# Mutating a nanobody against an immunity protein 63 domain

The surface this nanobody covers is largely helical, with acidic side chains lying beside a hydrophobic patch. It belongs to an immunity protein 63 domain-containing protein from Streptomycetaceae. All structures and outcomes here come from computation, not from an assay.

Target sequence: MALEVSPELREILREPFGGGEGNPGFSFREIEFIIADRKLLLVGVAKISYQGSDETWRIPLSFEEEDYRAALASSPRPALEWFAMVVRENVIEWWHTRRLEPNMPFPARRLA

Starting nanobody: EVQLVESGGGLVQAGGSLRLSCVASGIPVRISKMAWYRQPPGNERDWVATIFMRRIRYADSVKGRFTVSRDNAKNTLYLQMNSLEPEDTATYYCWDKFHNIWGQGTLVTVSS

Numbering is sequential along each chain, not by an antibody scheme. Each mutant is made from, and compared with, the best design so far, called the working design.

## 1. F52P

What happens when proline replaces the binder's Phe52, in CDR2?

The mutation is predicted to destabilize the complex severely. Phe52 rests against target Val86, Glu89, Asn90 and Glu93, whereas the mutant cannot be placed reliably. Proline removes the aromatic ring and restricts the backbone, and either could matter.

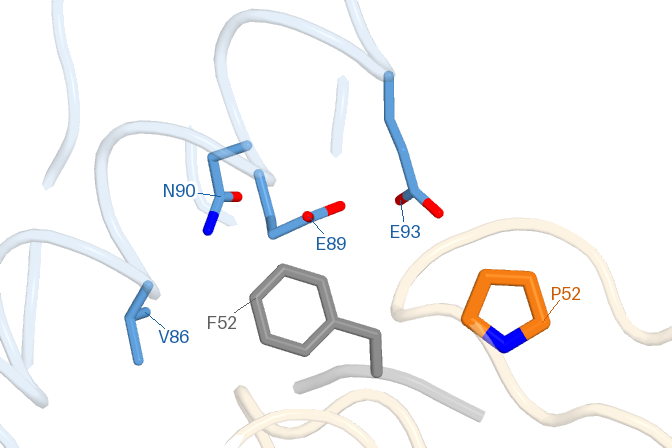
F52P near target Val86, Glu89, Asn90 and Glu93, with the old side chain gray, the new one orange and target residues blue. Only one of the repeated predictions is pictured each time, with dashes for its possible hydrogen bonds; some don't hold up in repeat predictions, and the text doesn't count them.

## 2. F52S

How does serine fare at the same position?

F52S is predicted to bind far worse. Ser52 hydrogen-bonds to target Glu93, but the ring's packing is gone and the binder shifts. Despite new contacts from its Met53 and Arg54, its Arg55 loses salt bridges to target Glu93 and Glu101. A small polar group seems a poor substitute for a broad nonpolar face.

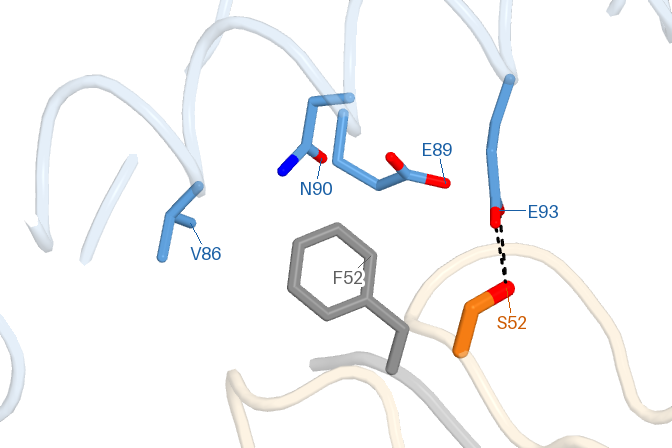
F52S with target Val86, Glu89, Asn90 and Glu93.

## 3. K97R

What does arginine do in place of the binder's Lys97, in CDR3?

The change is predicted to be neutral. Lys97 lies against target Glu89, and Arg97 forms a salt bridge with it, while the binder's Phe98 gains a backbone hydrogen bond to target Arg77. These bring no clear advantage, so lysine stays.

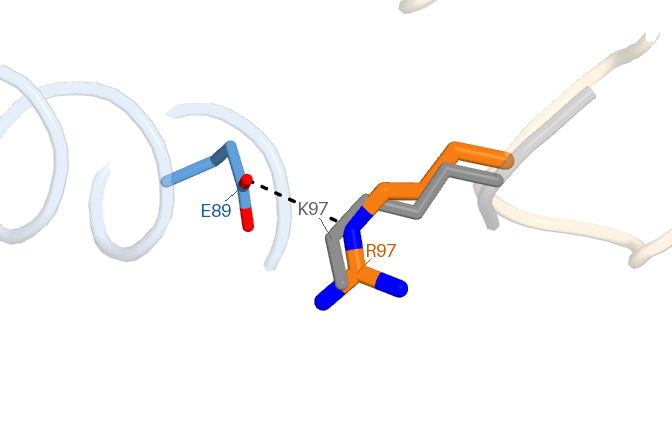
K97R beside target Glu89.

## 4. K33R

What follows from the same swap at the binder's Lys33, in CDR1?

Here arginine is predicted to be deleterious. Lys33 packs against target Glu89 and forms salt bridges with both Glu89 and Glu93, while Arg33 keeps only the bridge to Glu93. The charge is unchanged, so side-chain shape may matter.

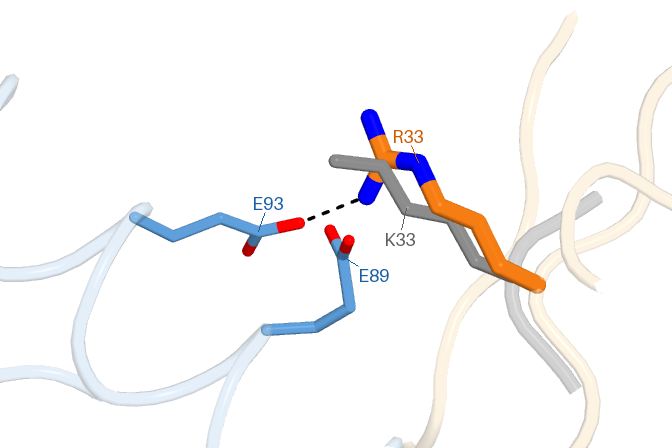
K33R with target Glu89 and Glu93.

## 5. K97W

How does the complex respond to tryptophan at binder position 97?

K97W is predicted to be strongly destabilizing. Where lysine touches target Glu89, tryptophan yields no dependable binding arrangement. A bulky, uncharged ring probably suits this acidic spot less well than a flexible, positive side chain.

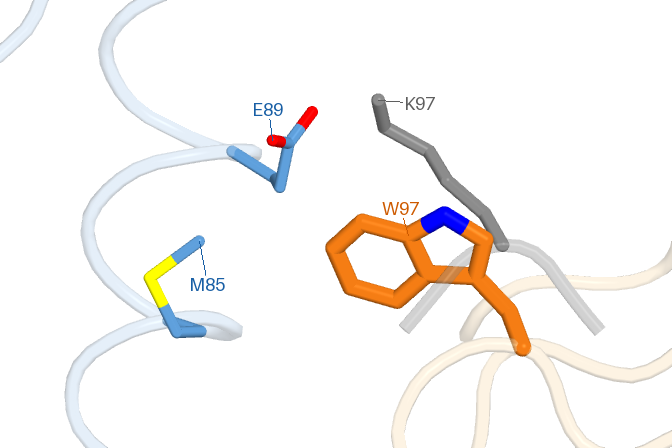
K97W near target Met85 and Glu89.

## 6. F52Y

What is the effect of adding a hydroxyl to the binder's Phe52?

The tyrosine mutant is predicted to bind much worse. Its position on the target is uncertain, so there are no contacts to compare with phenylalanine's. The site along target Val86, Glu89, Asn90 and Glu93 may not accommodate a longer, polar-tipped ring.

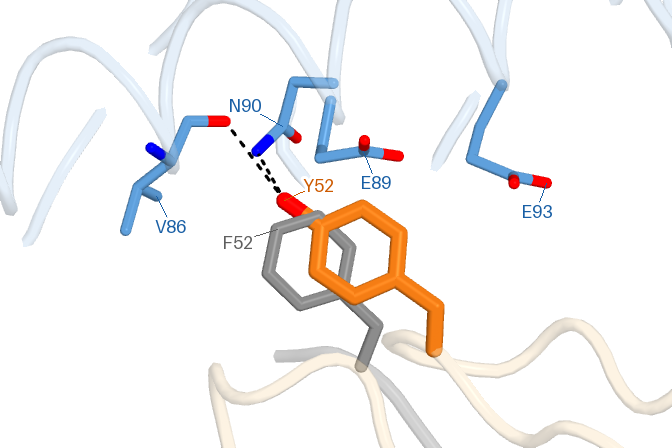
F52Y near target Val86, Glu89, Asn90 and Glu93.

## 7. H99G

What happens when the binder's His99, in CDR3, becomes glycine?

H99G is predicted to stabilize the complex, and it joins the working design. His99 leans on target Trp82, whereas Gly99 makes no lasting contact with the target. The contacts do not explain the gain, though glycine may relieve crowding or let the loop bend more comfortably.

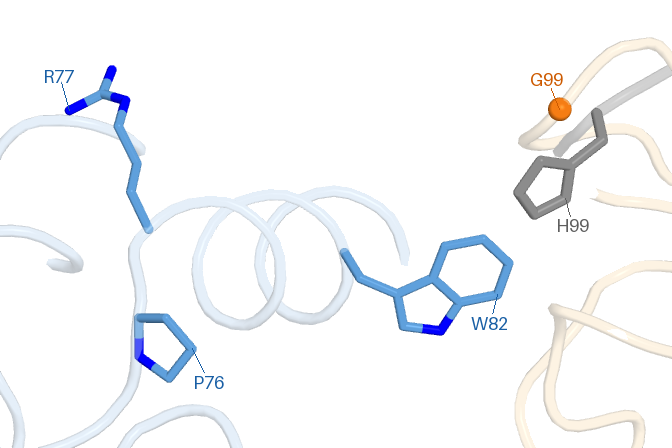
H99G near target Pro76, Arg77 and Trp82.

## 8. K33R

How does arginine at binder position 33 fare with Gly99 present?

It is again predicted to be deleterious. This time Arg33 retains lysine's packing against target Glu89 and its salt bridges to Glu89 and Glu93. A missing bridge therefore cannot account for both arginine results, and the contacts leave this one unexplained.

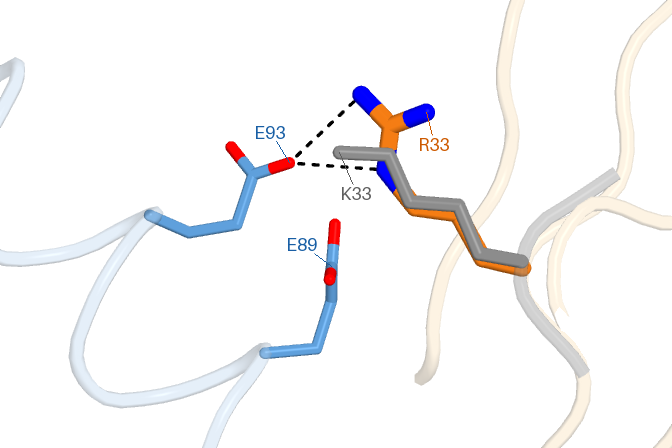
K33R with target Glu89 and Glu93.

## 9. K33Y

What does tyrosine do in place of the binder's Lys33?

The mutation is predicted to destabilize the complex. Tyr33 still packs against target Glu89, but a hydrogen bond to Glu93 replaces the salt bridges, and the binder's Phe52 loses touch with Glu93. An uncharged ring seems a poorer partner for these carboxylates.

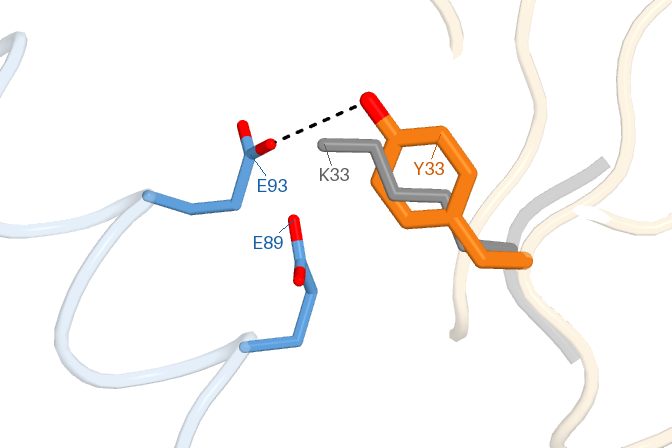
K33Y with target Glu89 and Glu93.

## 10. F52Y

What does tyrosine at binder position 52 do alongside Gly99?

Once more it is predicted to bind far worse. Tyr52 hydrogen-bonds to target Asn90 and the backbone of Val86, but loses phenylalanine's packing against Val86 and Glu93. The binder's Pro28 and Ile31 also part from target Trp82, and Ile31 from Val86. Accommodating the hydroxyl appears to cost hydrophobic contact in CDR1.

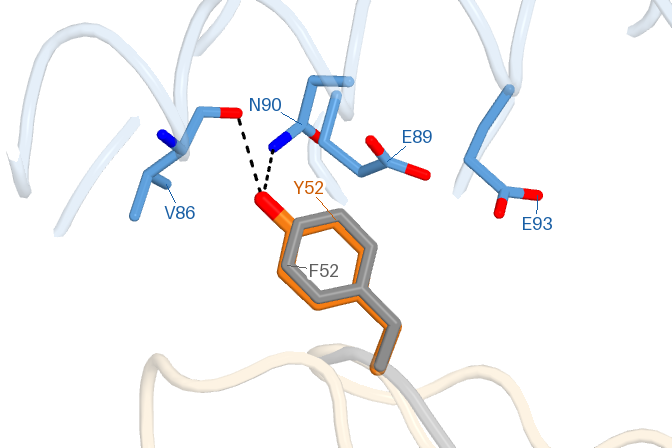
F52Y with target Val86, Glu89, Asn90 and Glu93.

## 11. F52M

How does methionine compare with the binder's Phe52?

F52M is predicted to be strongly deleterious. Met52 still lies against target Glu89, Asn90 and Glu93, but no longer reaches Val86. Taken together, the substitutions here suggest that the site needs phenylalanine's flat, nonpolar shape, and that hydrophobicity alone is insufficient.

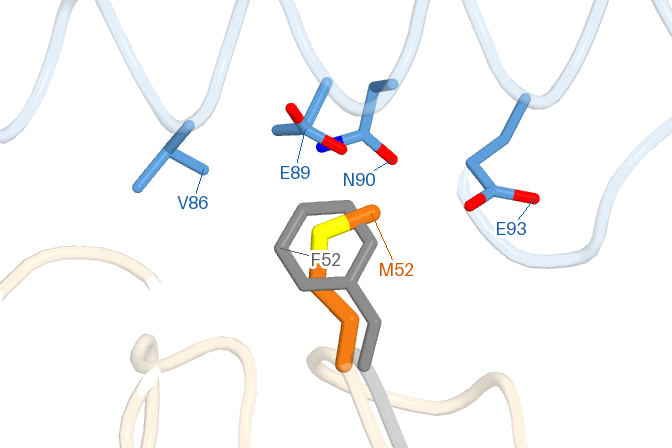
F52M with target Val86, Glu89, Asn90 and Glu93.

## 12. S32I

What happens when isoleucine replaces the binder's Ser32, in CDR1?

A large destabilization is predicted. Both residues touch target Trp82, but with isoleucine the binder's Pro28, Arg30 and Ile31 lose packing against target Trp82, Glu66 and Val86, respectively. The larger, branched side chain probably displaces its neighbors in the loop.

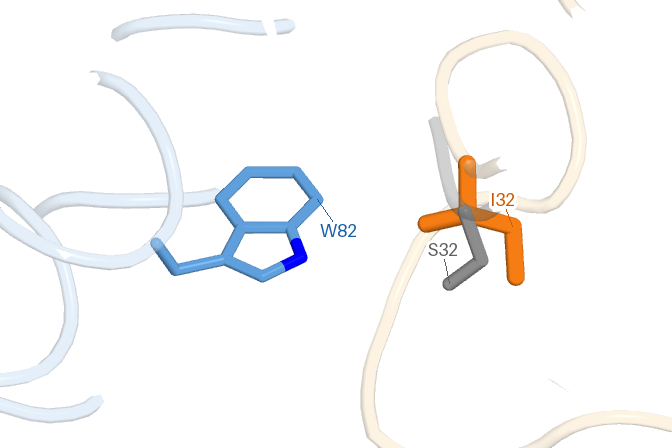
S32I beside target Trp82.

## 13. K33N

How does asparagine fare at binder position 33?

This mutant is predicted to bind worse. Asn33 hydrogen-bonds to target Glu89 but cannot supply lysine's salt bridges. The binder's Ile31 gains contact with target Ala70, while its Phe52 and Lys97 lose their packing against Glu93 and Glu89. With arginine and tyrosine also disfavored, lysine's slim shape and charge both seem useful.

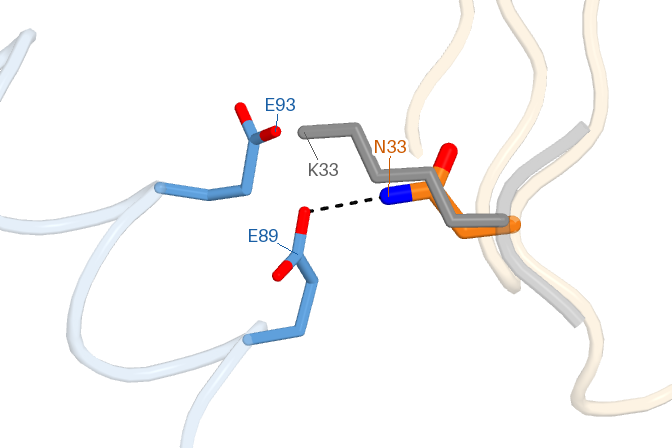
K33N with target Glu89 and Glu93.

## 14. R55K

What does lysine do in place of the binder's Arg55, in CDR2?

R55K is predicted to make no real difference, and arginine stays. In the working design, Arg55 packs against target Glu93 and forms a salt bridge with Glu101. Lys55 bridges to both, and the binder's Val2 and Ile31 gain contacts with target Pro76 and Ala70. Either positive side chain appears to serve.

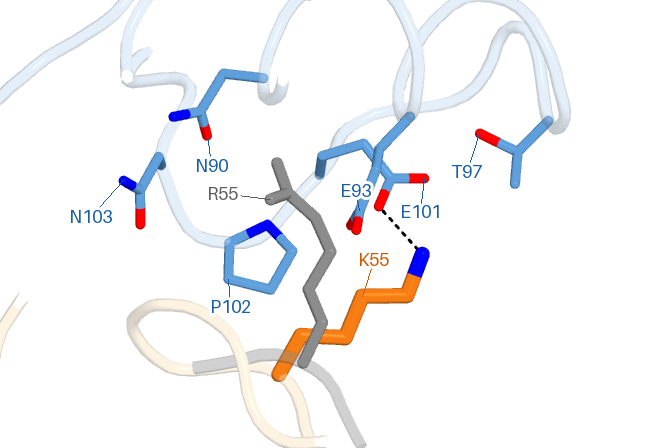
R55K with nearby target residues, including Glu93 and Glu101.

## 15. F98D

What follows when aspartate replaces the binder's Phe98, in CDR3?

The mutation is predicted to be highly deleterious. Phe98 nestles against target Trp82, Met85, Val86 and Glu89, while the mutant has no trustworthy placement. Aspartate removes the ring from a hydrophobic patch and would put negative charge near Glu89, and both probably hurt.

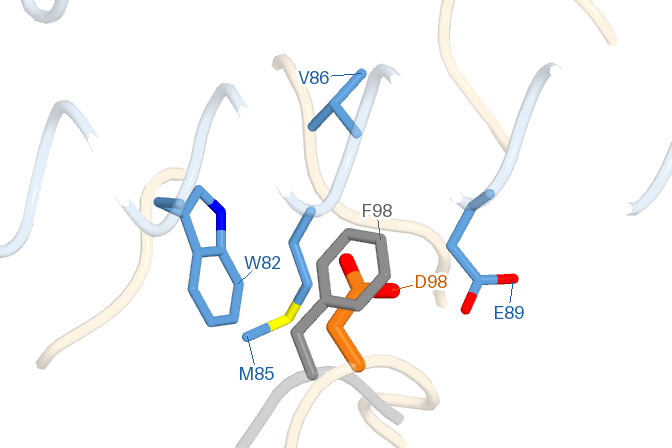
F98D near target Trp82, Met85, Val86 and Glu89.

## 16. I31V

What happens when the binder's Ile31, in CDR1, becomes valine?

I31V is predicted to be beneficial and is carried forward. Ile31 packs against target Asp67, Trp82 and Val86. Val31 sits against Asp67, Ala70 and Ala71 and makes a backbone hydrogen bond to Trp82. The binder's Val2 and Ile27 also reach target Pro76, and its Pro28 reaches Ser74. The shorter side chain may let CDR1 settle closer.

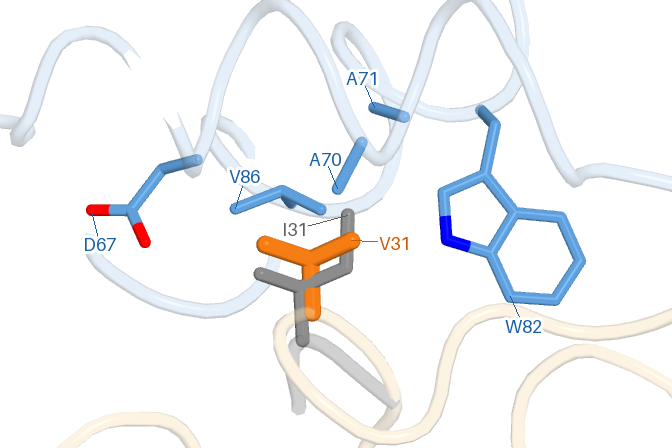
I31V with target Asp67, Ala70, Ala71, Trp82 and Val86.

## The final design

The best design combines H99G and I31V. It is predicted to bind far better than the starting nanobody, with a confidently modelled interface.

Final nanobody: EVQLVESGGGLVQAGGSLRLSCVASGIPVRVSKMAWYRQPPGNERDWVATIFMRRIRYADSVKGRFTVSRDNAKNTLYLQMNSLEPEDTATYYCWDKFGNIWGQGTLVTVSS

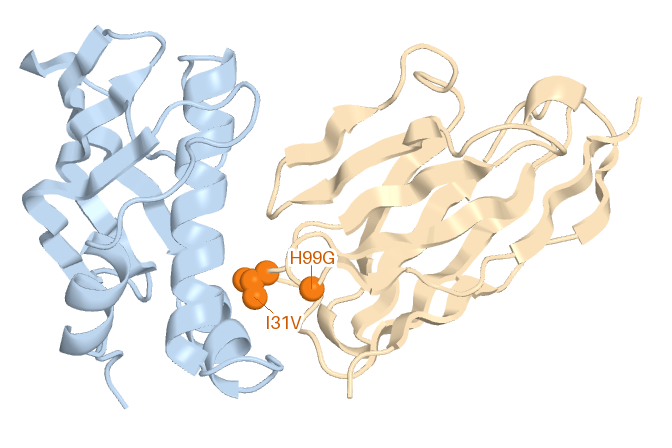
The final complex, with the target pale blue, the binder pale orange and the side chains that differ from the start as orange spheres.

## What this target wants

The predictions favor phenylalanine at binder position 52, against target Val86, Glu89, Asn90 and Glu93, and at position 98, against Trp82, Met85, Val86 and Glu89. They also favor positive side chains facing the target's Glu89, Glu93 and Glu101: lysine at 33, and lysine or arginine at 55 and 97. The binder's Ile27, Pro28, Arg30, Met53 and Arg54 add contacts but are untested.

Near target Trp82, smaller binder residues are preferred: valine at 31, serine at 32 and glycine at 99. The predictions argue against bulk at 32, tryptophan at 97, aspartate at 98, and even conservative replacements for Phe52 or Lys33.